The binder covers a small, mostly helical patch on HigA, a bacterial addiction module antidote protein. On this surface, a tyrosine, a proline and a few small residues sit among charged side chains.

Target sequence: MREVPYPHPGEILLEEYLKPLGLTQYRLAKAIGVPAPRIGEIVAERRSITADTGLRLSRFFGQSPEFWTGLQASYDREMTRDLMADTLAAIVPWSELSKVTPAAKAAAPRAATSGKRSSRS

The starting design is a minibinder of 77 residues: MKLSEMSVKELYELLKDVESFDEEYLSELISAIKERYERLMNEEVSEEEEEEHGKNHDTLWEIKFRLSKKLEEKKAQ

Predicted complex (target, then binder):
């Protein structure tokens, strides 16, 4: 029963992996070295997949390191976007804000540089 | 029959009647299931026993989850 347009990663774990493989949550938890209740809570969509758990799952199932954490991040982003749609709509994009403040025109957006600091204005 | 004497399968069958349980009984059941679950998690089992142990684990967890969800629903009414 889905109340969200995209699946929680726990649904994917249950329906695409545990059930088809006949793998209990207990055995999975033991195999990846996490408490069994954690798997149950993830499957029940009451717990997020952390980086730690996601790496363990990705290793066990043979996926890229970011597979499970990527699914979790996508779910979290979409749920949050839905919840804060009005808030986001009220944020003025920098492309529009910079037209209102001419002094900021000389500080071209540098958000694409990872970690390197350009001039501040 | 005492909850402590029921098999995991018998405990699962209680869910058929879950709609009729009041908050007090739900709380009692949840406590008993949590106790059983903790005992199961502390058991050391042989490789031959792991498959059945894992099934019992998953079943107890499901029972606890469904009873807890039902209790939350009754408290919200």
């Amino acid at each position: 029963m889905r109340e969200v347009p995209y699946p929680h990663p726990g649904e994917i774990l249950l329906e695409e992996y545990l059930k088809p493989l006949g793998l209990t949550q207990y055995r999975l938890a033991k195999a990846i070295g996490v408490p069994a209740p954690r798997i149950g809570e993830i499957v029940a969509e009451r717990r997020s997949i952390t980086a730690d758990t996601g790496l363990r799952l990705s290793r066990f199932f043979g996926q890229s390191p970011e597979f499970w954490t990527g699914l979790q991040a996508s779910y979290d982003r979409e749920m949050t976007r839905d919840l804060m749609a009005d808030t986001l709509a009220a944020i003025v994009p920098w492309s529009e804000l910079s037209k209102v403040t001419p002094a900021a025109k000389a500080a071209a957006p540098r958000a694409a540089t990872s970690g390197k600091r350009s001039s501040r204005s | 029959m005492k909850l402590s004497e029921m098999s995991v399968k018998e405990l699962y069958e209680l869910l058929k009647d879950v709609e009729s349980f009041d908050e007090e009984y739900l709380s009692e059941l949840i406590s008993a299931i949590k106790e059983r679950y903790e005992r199961l998690m502390n058991e050391e089992v042989s490789e031959e026993e792991e498959e059945e142990h894992g099934k019992n684990h998953d079943t107890l967890w499901e029972i606890k989850f469904r009873l807890s969800k039902k209790l939350e629903e009754k408290k919200a009414q």

All structures and outcomes here are computed rather than measured, with each effect coming from a comparison of predicted interfaces. Each variant adds mutations to the best binder so far, called the parent.

## Positions 54 and 61

What happens with G to L at position 54 and W to I at position 61? Predicted affinity decreases sharply. In the parent's helix 3, G54 grazes target T24 and Y26, while W61 rests on target G40, E41 and A44. The variant has no reliable modelled placement, so crowding at 54 and loss of the ring at 61 are only possible explanations.

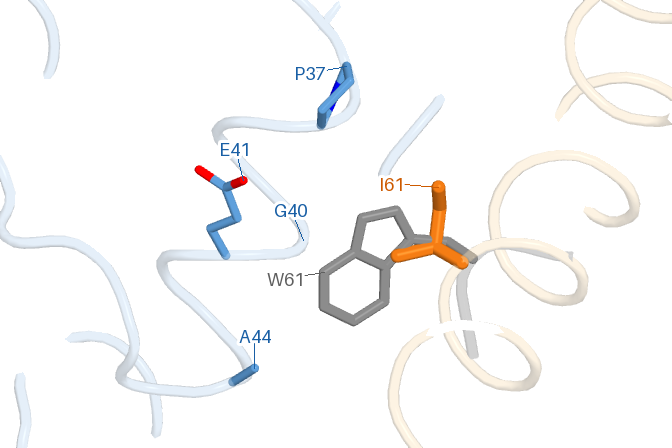
W to I at position 61, overlaid on the parent's pose, with the old side chain gray, the new one orange and target P37, G40, E41 and A44 blue. These views use one predicted model apiece and draw its polar contacts as dashes; the text goes by what most predictions agree on, which may be fewer bonds.

## Positions 23 and 51

How does the binder fare with E to I at position 23 and E to D at position 51? The calculation favors this pair, which becomes the parent. Position 23, in helix 2, makes no lasting target contact either way. Neither does E51, but the shorter D51 brushes target T24 and R27. An acid near that arginine may help, though neither mutation is tested alone.

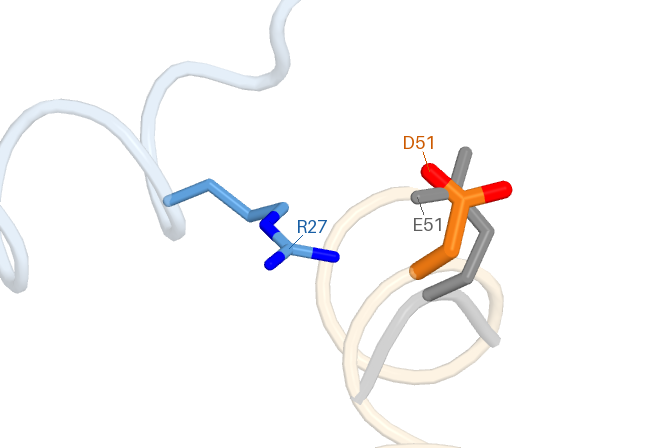
E to D at position 51, beside target R27.

## Positions 54 and 57

What about G to W at position 54 with H to Y at position 57? The variant underperforms badly in silico. The parent's H57 lies against target Y26 and A36, with G54 close by. Two larger side chains plausibly overfill this space, although no trustworthy complex emerges to show it.

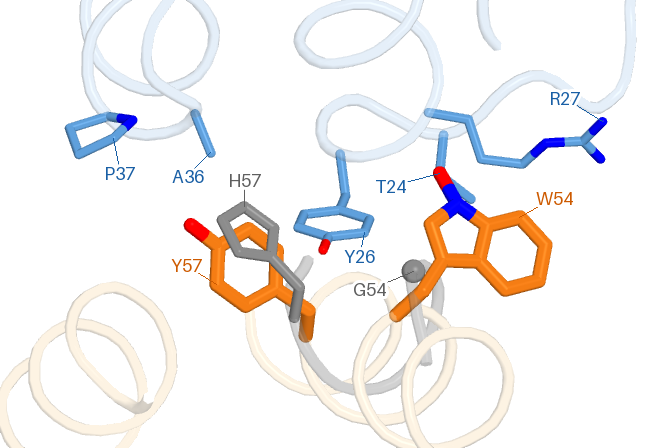
H to Y at position 57 and G to W at position 54, near target T24, Y26 and A36.

## Positions 50 and 51

What follows from E to A at position 50 and D to A at position 51? A large decrease in predicted affinity. In the parent, E50 forms salt bridges with target R27 and K30, and D51 sits near that same arginine. Alanines offer neither charge nor much packing surface, which may be why the binder's placement becomes uncertain.

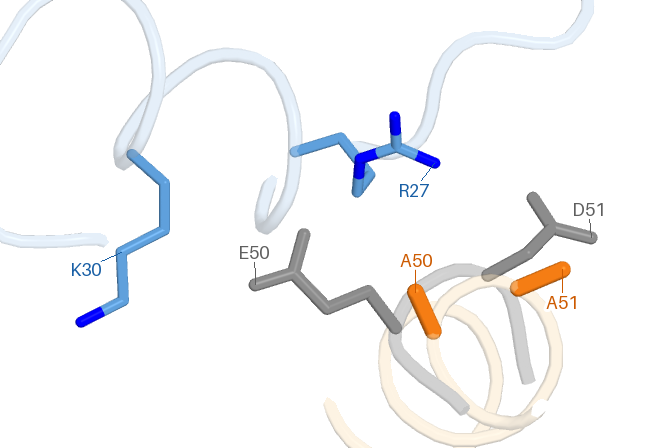
E to A at position 50 and D to A at position 51, with target R27 and K30.

## Positions 58 and 61

How do D to T at position 58 and W to T at position 61 play out? They are expected to hurt greatly. The parent's D58 nestles against target T24 and Q25 and hydrogen bonds to the backbone of target Q25 and Y26. Threonine probably reproduces neither those bonds nor the broad face of W61, but the variant's own contacts are unresolved.

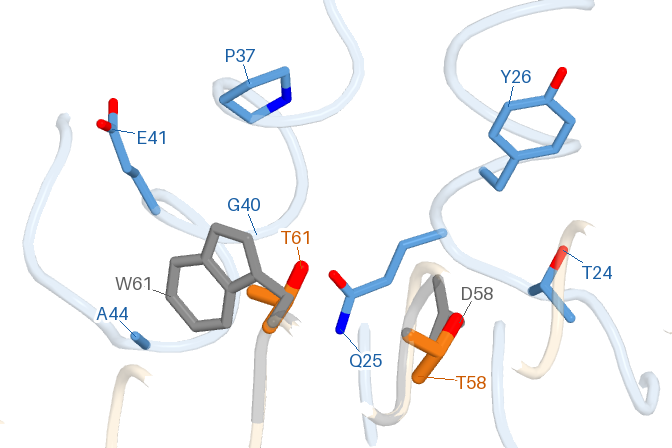
W to T at position 61 and D to T at position 58, overlaid on the parent's pose near target Q25, Y26, G40 and E41.

## Positions 55 and 57

What is the effect of K to F at position 55 and H to L at position 57? The calculation strongly disfavors them. K55 only skims target T24, whereas H57 sits against target Y26 and A36. Both replacements are hydrophobic, but without a dependable model of the complex, the cause stays open.

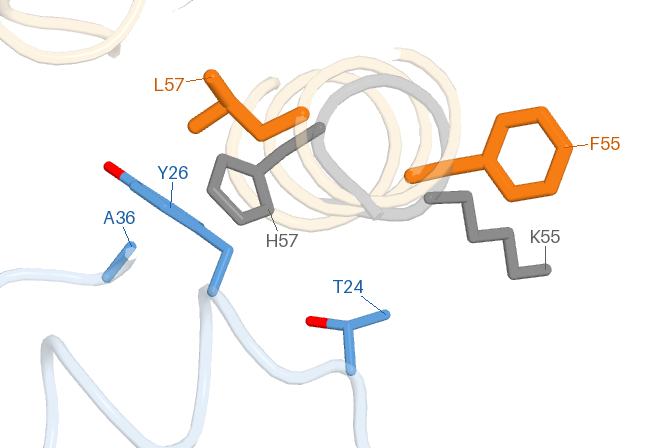
H to L at position 57 and K to F at position 55, with target T24, Y26 and A36.

## Positions 41 and 53

Where do M to G at position 41 and H to R at position 53 lead? Predicted affinity decreases. G41 swaps a light touch on target Y26 for a backbone hydrogen bond, and R53 keeps histidine's packing on that tyrosine while adding a hydrogen bond. Elsewhere, however, E50 loses its salt bridge to target K30, H57 leaves target A36, and W61 leaves target A44. Those losses may outweigh the new bonds.

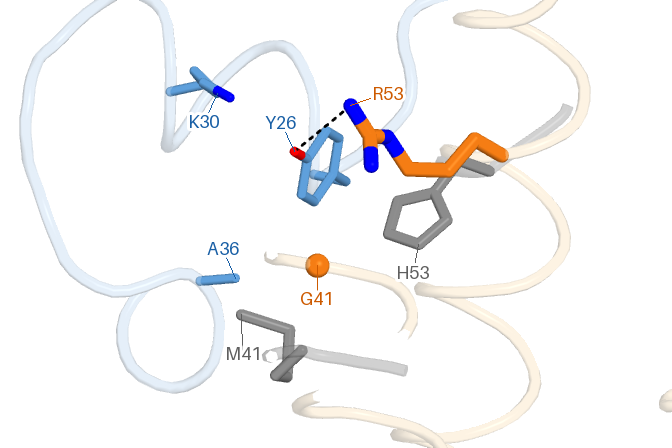
H to R at position 53 and M to G at position 41, with target Y26, K30 and A36.

## Positions 31 and 57

How does S to D at position 31 work alongside H to V at position 57? This variant underperforms the parent in silico. Position 31 has no persistent target contact before or after. V57 still meets target Y26 but loses histidine's contact with target A36, suggesting that valine is too short to span both.

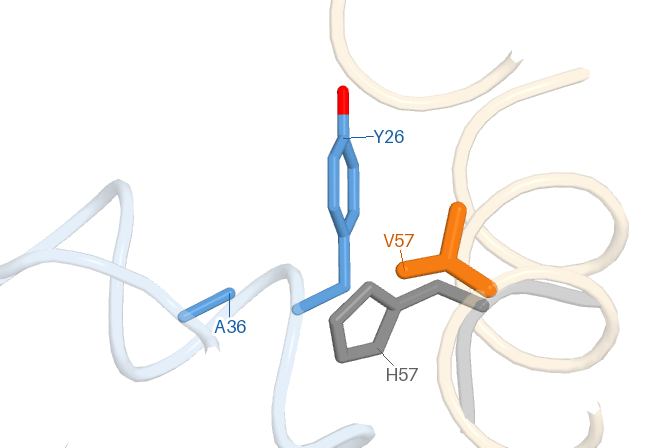
H to V at position 57, beside target Y26 and A36.

## Positions 61 and 65

What comes of W to F at position 61 and F to D at position 65? Predicted affinity increases, and both mutations carry forward. F61 keeps a ring over target G40 and E41, trading target A44 for P37. Glycine has no side chain, so it leaves room for such a flat group. Where F65 leans on target A44 and R46, D65 forms a salt bridge with the arginine. Either change could supply the gain.

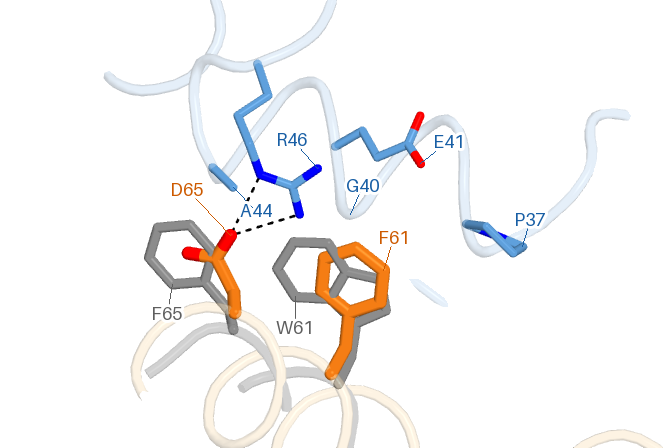
W to F at position 61 and F to D at position 65, with target P37, G40, E41, A44 and R46.

## Positions 25 and 36

What do Y to E at position 25 and R to Y at position 36 do? They are expected to hurt. Neither of these helix 2 positions holds a target contact before or after, and binder M41 actually gains packing against target Y26. The contacts do not explain this result.

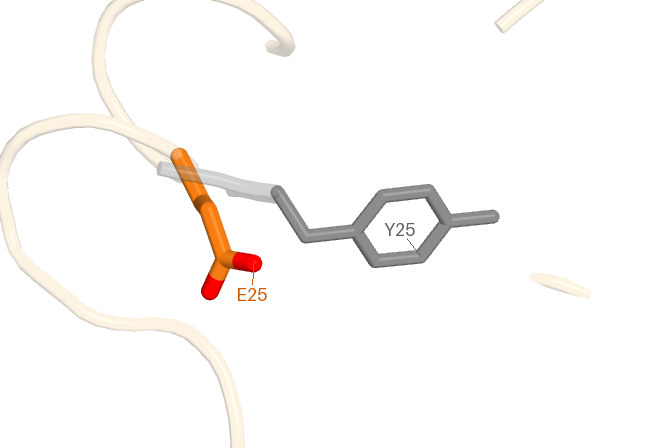
Y to E at position 25, with no target residue near enough to draw.

## Positions 50 and 69

How do E to I at position 50 and K to E at position 69 compare with the parent? The variant outperforms it in silico and takes its place. E50 lies against target R27 and pairs with target K30. I50 gives up that salt bridge and packs against target Y26 and R27, so nonpolar contact may be a good substitute here. Position 69 loses a faint touch on target A44, and its share of the effect is unknown.

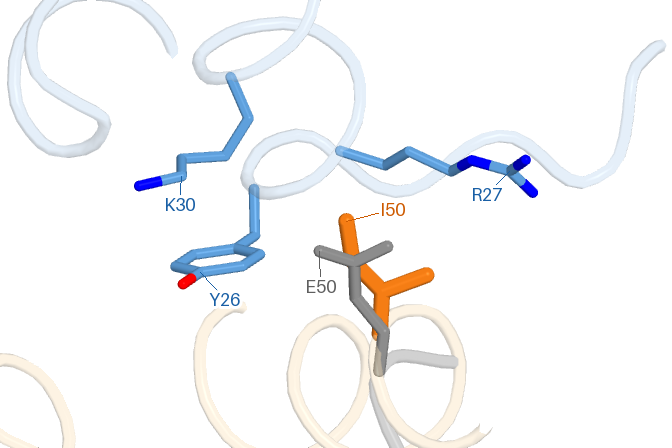
E to I at position 50, with target Y26, R27 and K30.

## Positions 37 and 61

What results from Y to I at position 37 and F to S at position 61? Predicted affinity falls steeply. Binder Y37 only brushes target P37, while F61 covers target P37, G40 and E41. Serine would probably leave that surface bare, though the variant settles into no convincing arrangement.

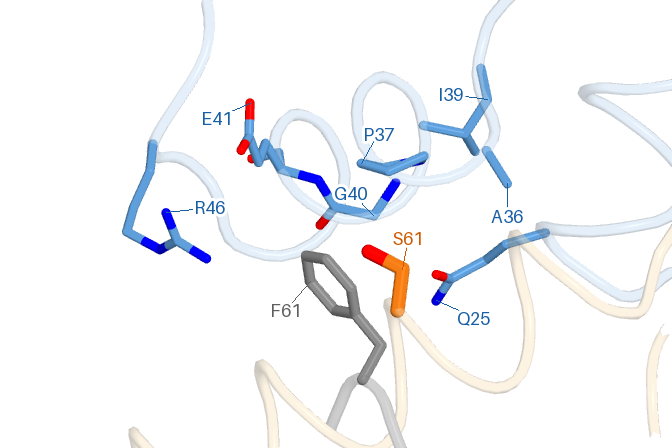
F to S at position 61, overlaid on the parent's pose near target P37, G40 and E41.

## Positions 53 and 61

And H to F at position 53 with F to E at position 61? This pair is heavily disfavored by the calculation. F53 meets target Y26 as histidine does, but E61 replaces the ring's packing with glancing contacts to target Q25, A36, P37 and G40. Lost packing and a negative charge near target E41 are plausible causes.

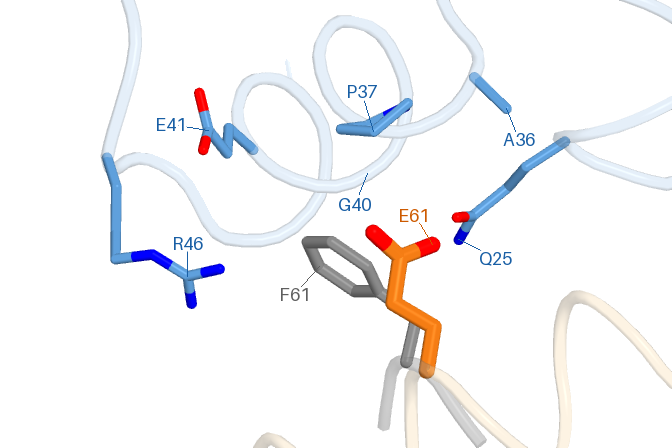
F to E at position 61, among target Q25, A36, P37, G40 and E41.

## Positions 50 and 53

What changes with I to V at position 50 and H to D at position 53? The variant falls far behind the parent in silico. I50 and H53 both press against target Y26, and I50 also reaches target R27. Shorter side chains may cover the tyrosine poorly, but no reliable complex is available to confirm this.

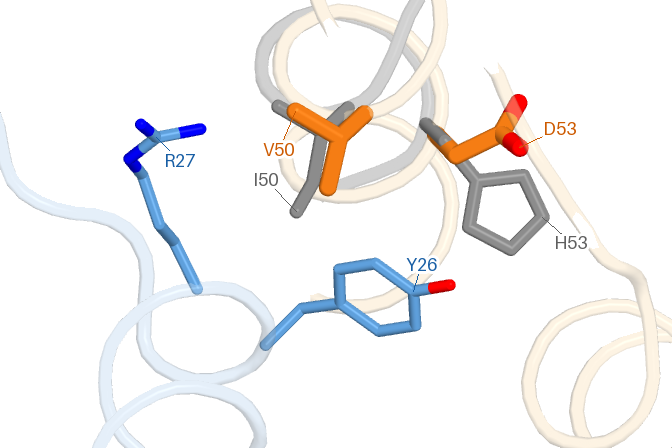
I to V at position 50 and H to D at position 53, with target Y26 and R27.

## Positions 41 and 58

How does the design respond to M to A at position 41 and D to M at position 58? Its predicted affinity drops greatly. M41 lightly touches target Y26, A36 and P37, while D58 bonds to the target backbone. Methionine lacks aspartate's carboxylate, a likely reason that the variant finds no clear place on the target.

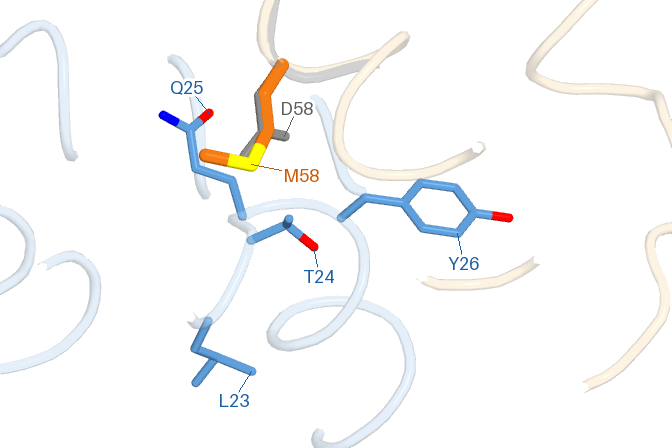
D to M at position 58, overlaid on the parent's pose beside target T24, Q25 and Y26.

## Positions 55 and 58

What about K to Q at position 55 and D to T at position 58? The calculation disfavors them by a wide margin. The variant's placement is uncertain, but the parent's K55 makes only marginal contact with target T24, so suspicion falls on position 58. Though polar, threonine may lack the reach and charge to engage the backbone of target Q25 and Y26.

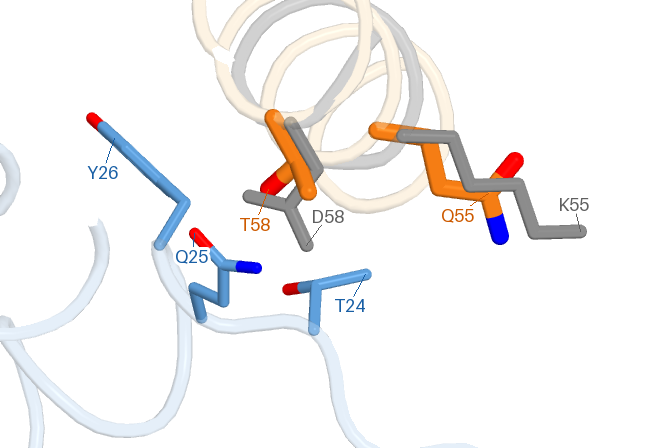
D to T at position 58 and K to Q at position 55, overlaid on the parent's pose with target T24, Q25 and Y26.

## Positions 58 and 65

Where do D to L at position 58 and D to E at position 65 leave the binder? Far below the parent in predicted affinity. E65 retains the charge that pairs D65 with target R46, whereas leucine resembles D58 in shape but cannot make its side-chain hydrogen bonds. That points tentatively to position 58, as the new contacts cannot be established.

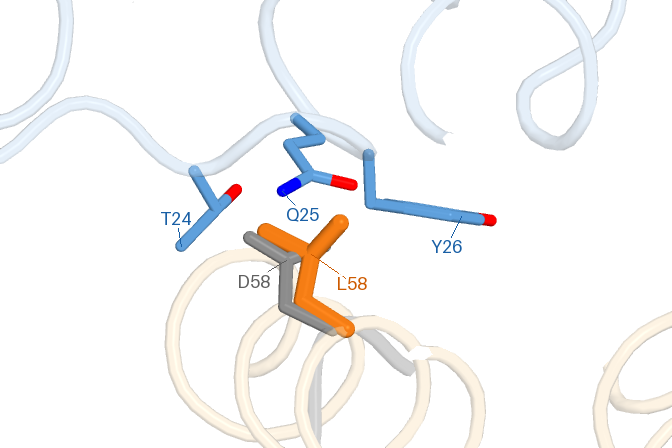
D to L at position 58, overlaid on the parent's pose near target T24, Q25 and Y26.

## Positions 37 and 58

What happens with Y to I at position 37 and D to I at position 58? The pair is expected to hurt severely. Binder Y37 grazes target P37, and D58 holds the backbone of target Q25 and Y26. No credible complex is predicted, perhaps because isoleucine leaves those backbone groups without a partner.

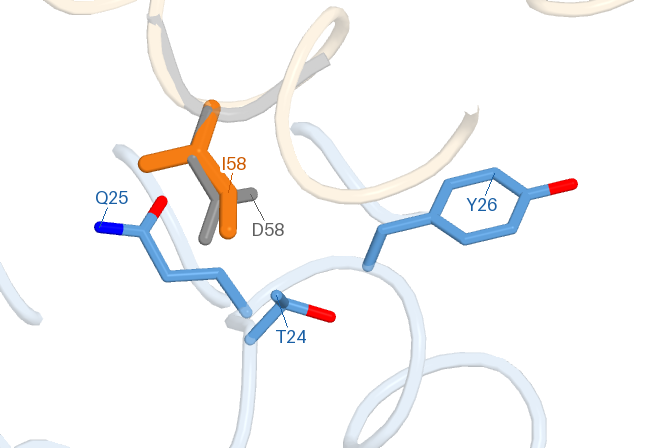
D to I at position 58, overlaid on the parent's pose by target T24, Q25 and Y26.

## Positions 37 and 53

How do Y to F at position 37 and H to R at position 53 fare? Predicted affinity decreases sharply. F37 keeps the light touch on target P37, R53 keeps the packing against target Y26, and binder L40 gains a backbone hydrogen bond to that tyrosine. Nothing in these contacts accounts for so large a drop.

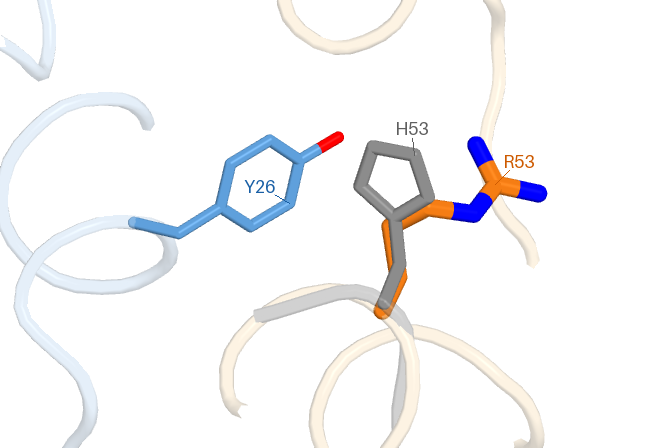
H to R at position 53, beside target Y26.

## What this target wants

The best design overall is: MKLSEMSVKELYELLKDVESFDIEYLSELISAIKERYERLMNEEVSEEEIDEHGKNHDTLFEIKDRLSEKLEEKKAQ

It far outperforms the start in silico, carrying E to I at positions 23 and 50, E to D at position 51, W to F at position 61, F to D at position 65 and K to E at position 69.

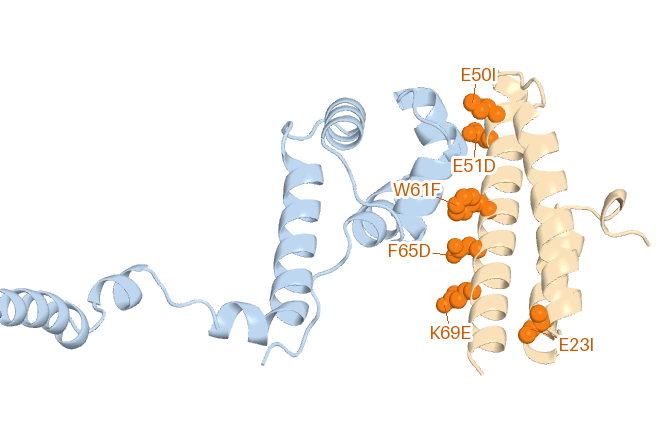
The final complex, with the target pale blue, the binder pale orange and side chains that differ from the start as orange spheres.

The predictions favor an interface carried by the binder's helix 3, which is confidently modelled in this design. At its center, they favor aspartate at position 58, bonded to the backbone of target Q25 and Y26, and an aromatic ring at 61, with phenylalanine covering target P37, G40 and E41. Around target Y26, they favor isoleucine at 50, histidines at 53 and 57, and glycine at 54. Aspartates at 51 and 65 flank the site, forming salt bridges with target R27 and R46 respectively.

The calculation disfavors every variant that replaces D58 or either of those histidines, enlarges G54, or removes the ring at 61, as well as the one with alanines at 50 and 51. Since the mutations come in pairs, each single-position preference is an inference, best supported at 58 and 61, where several different replacements accompany large predicted losses.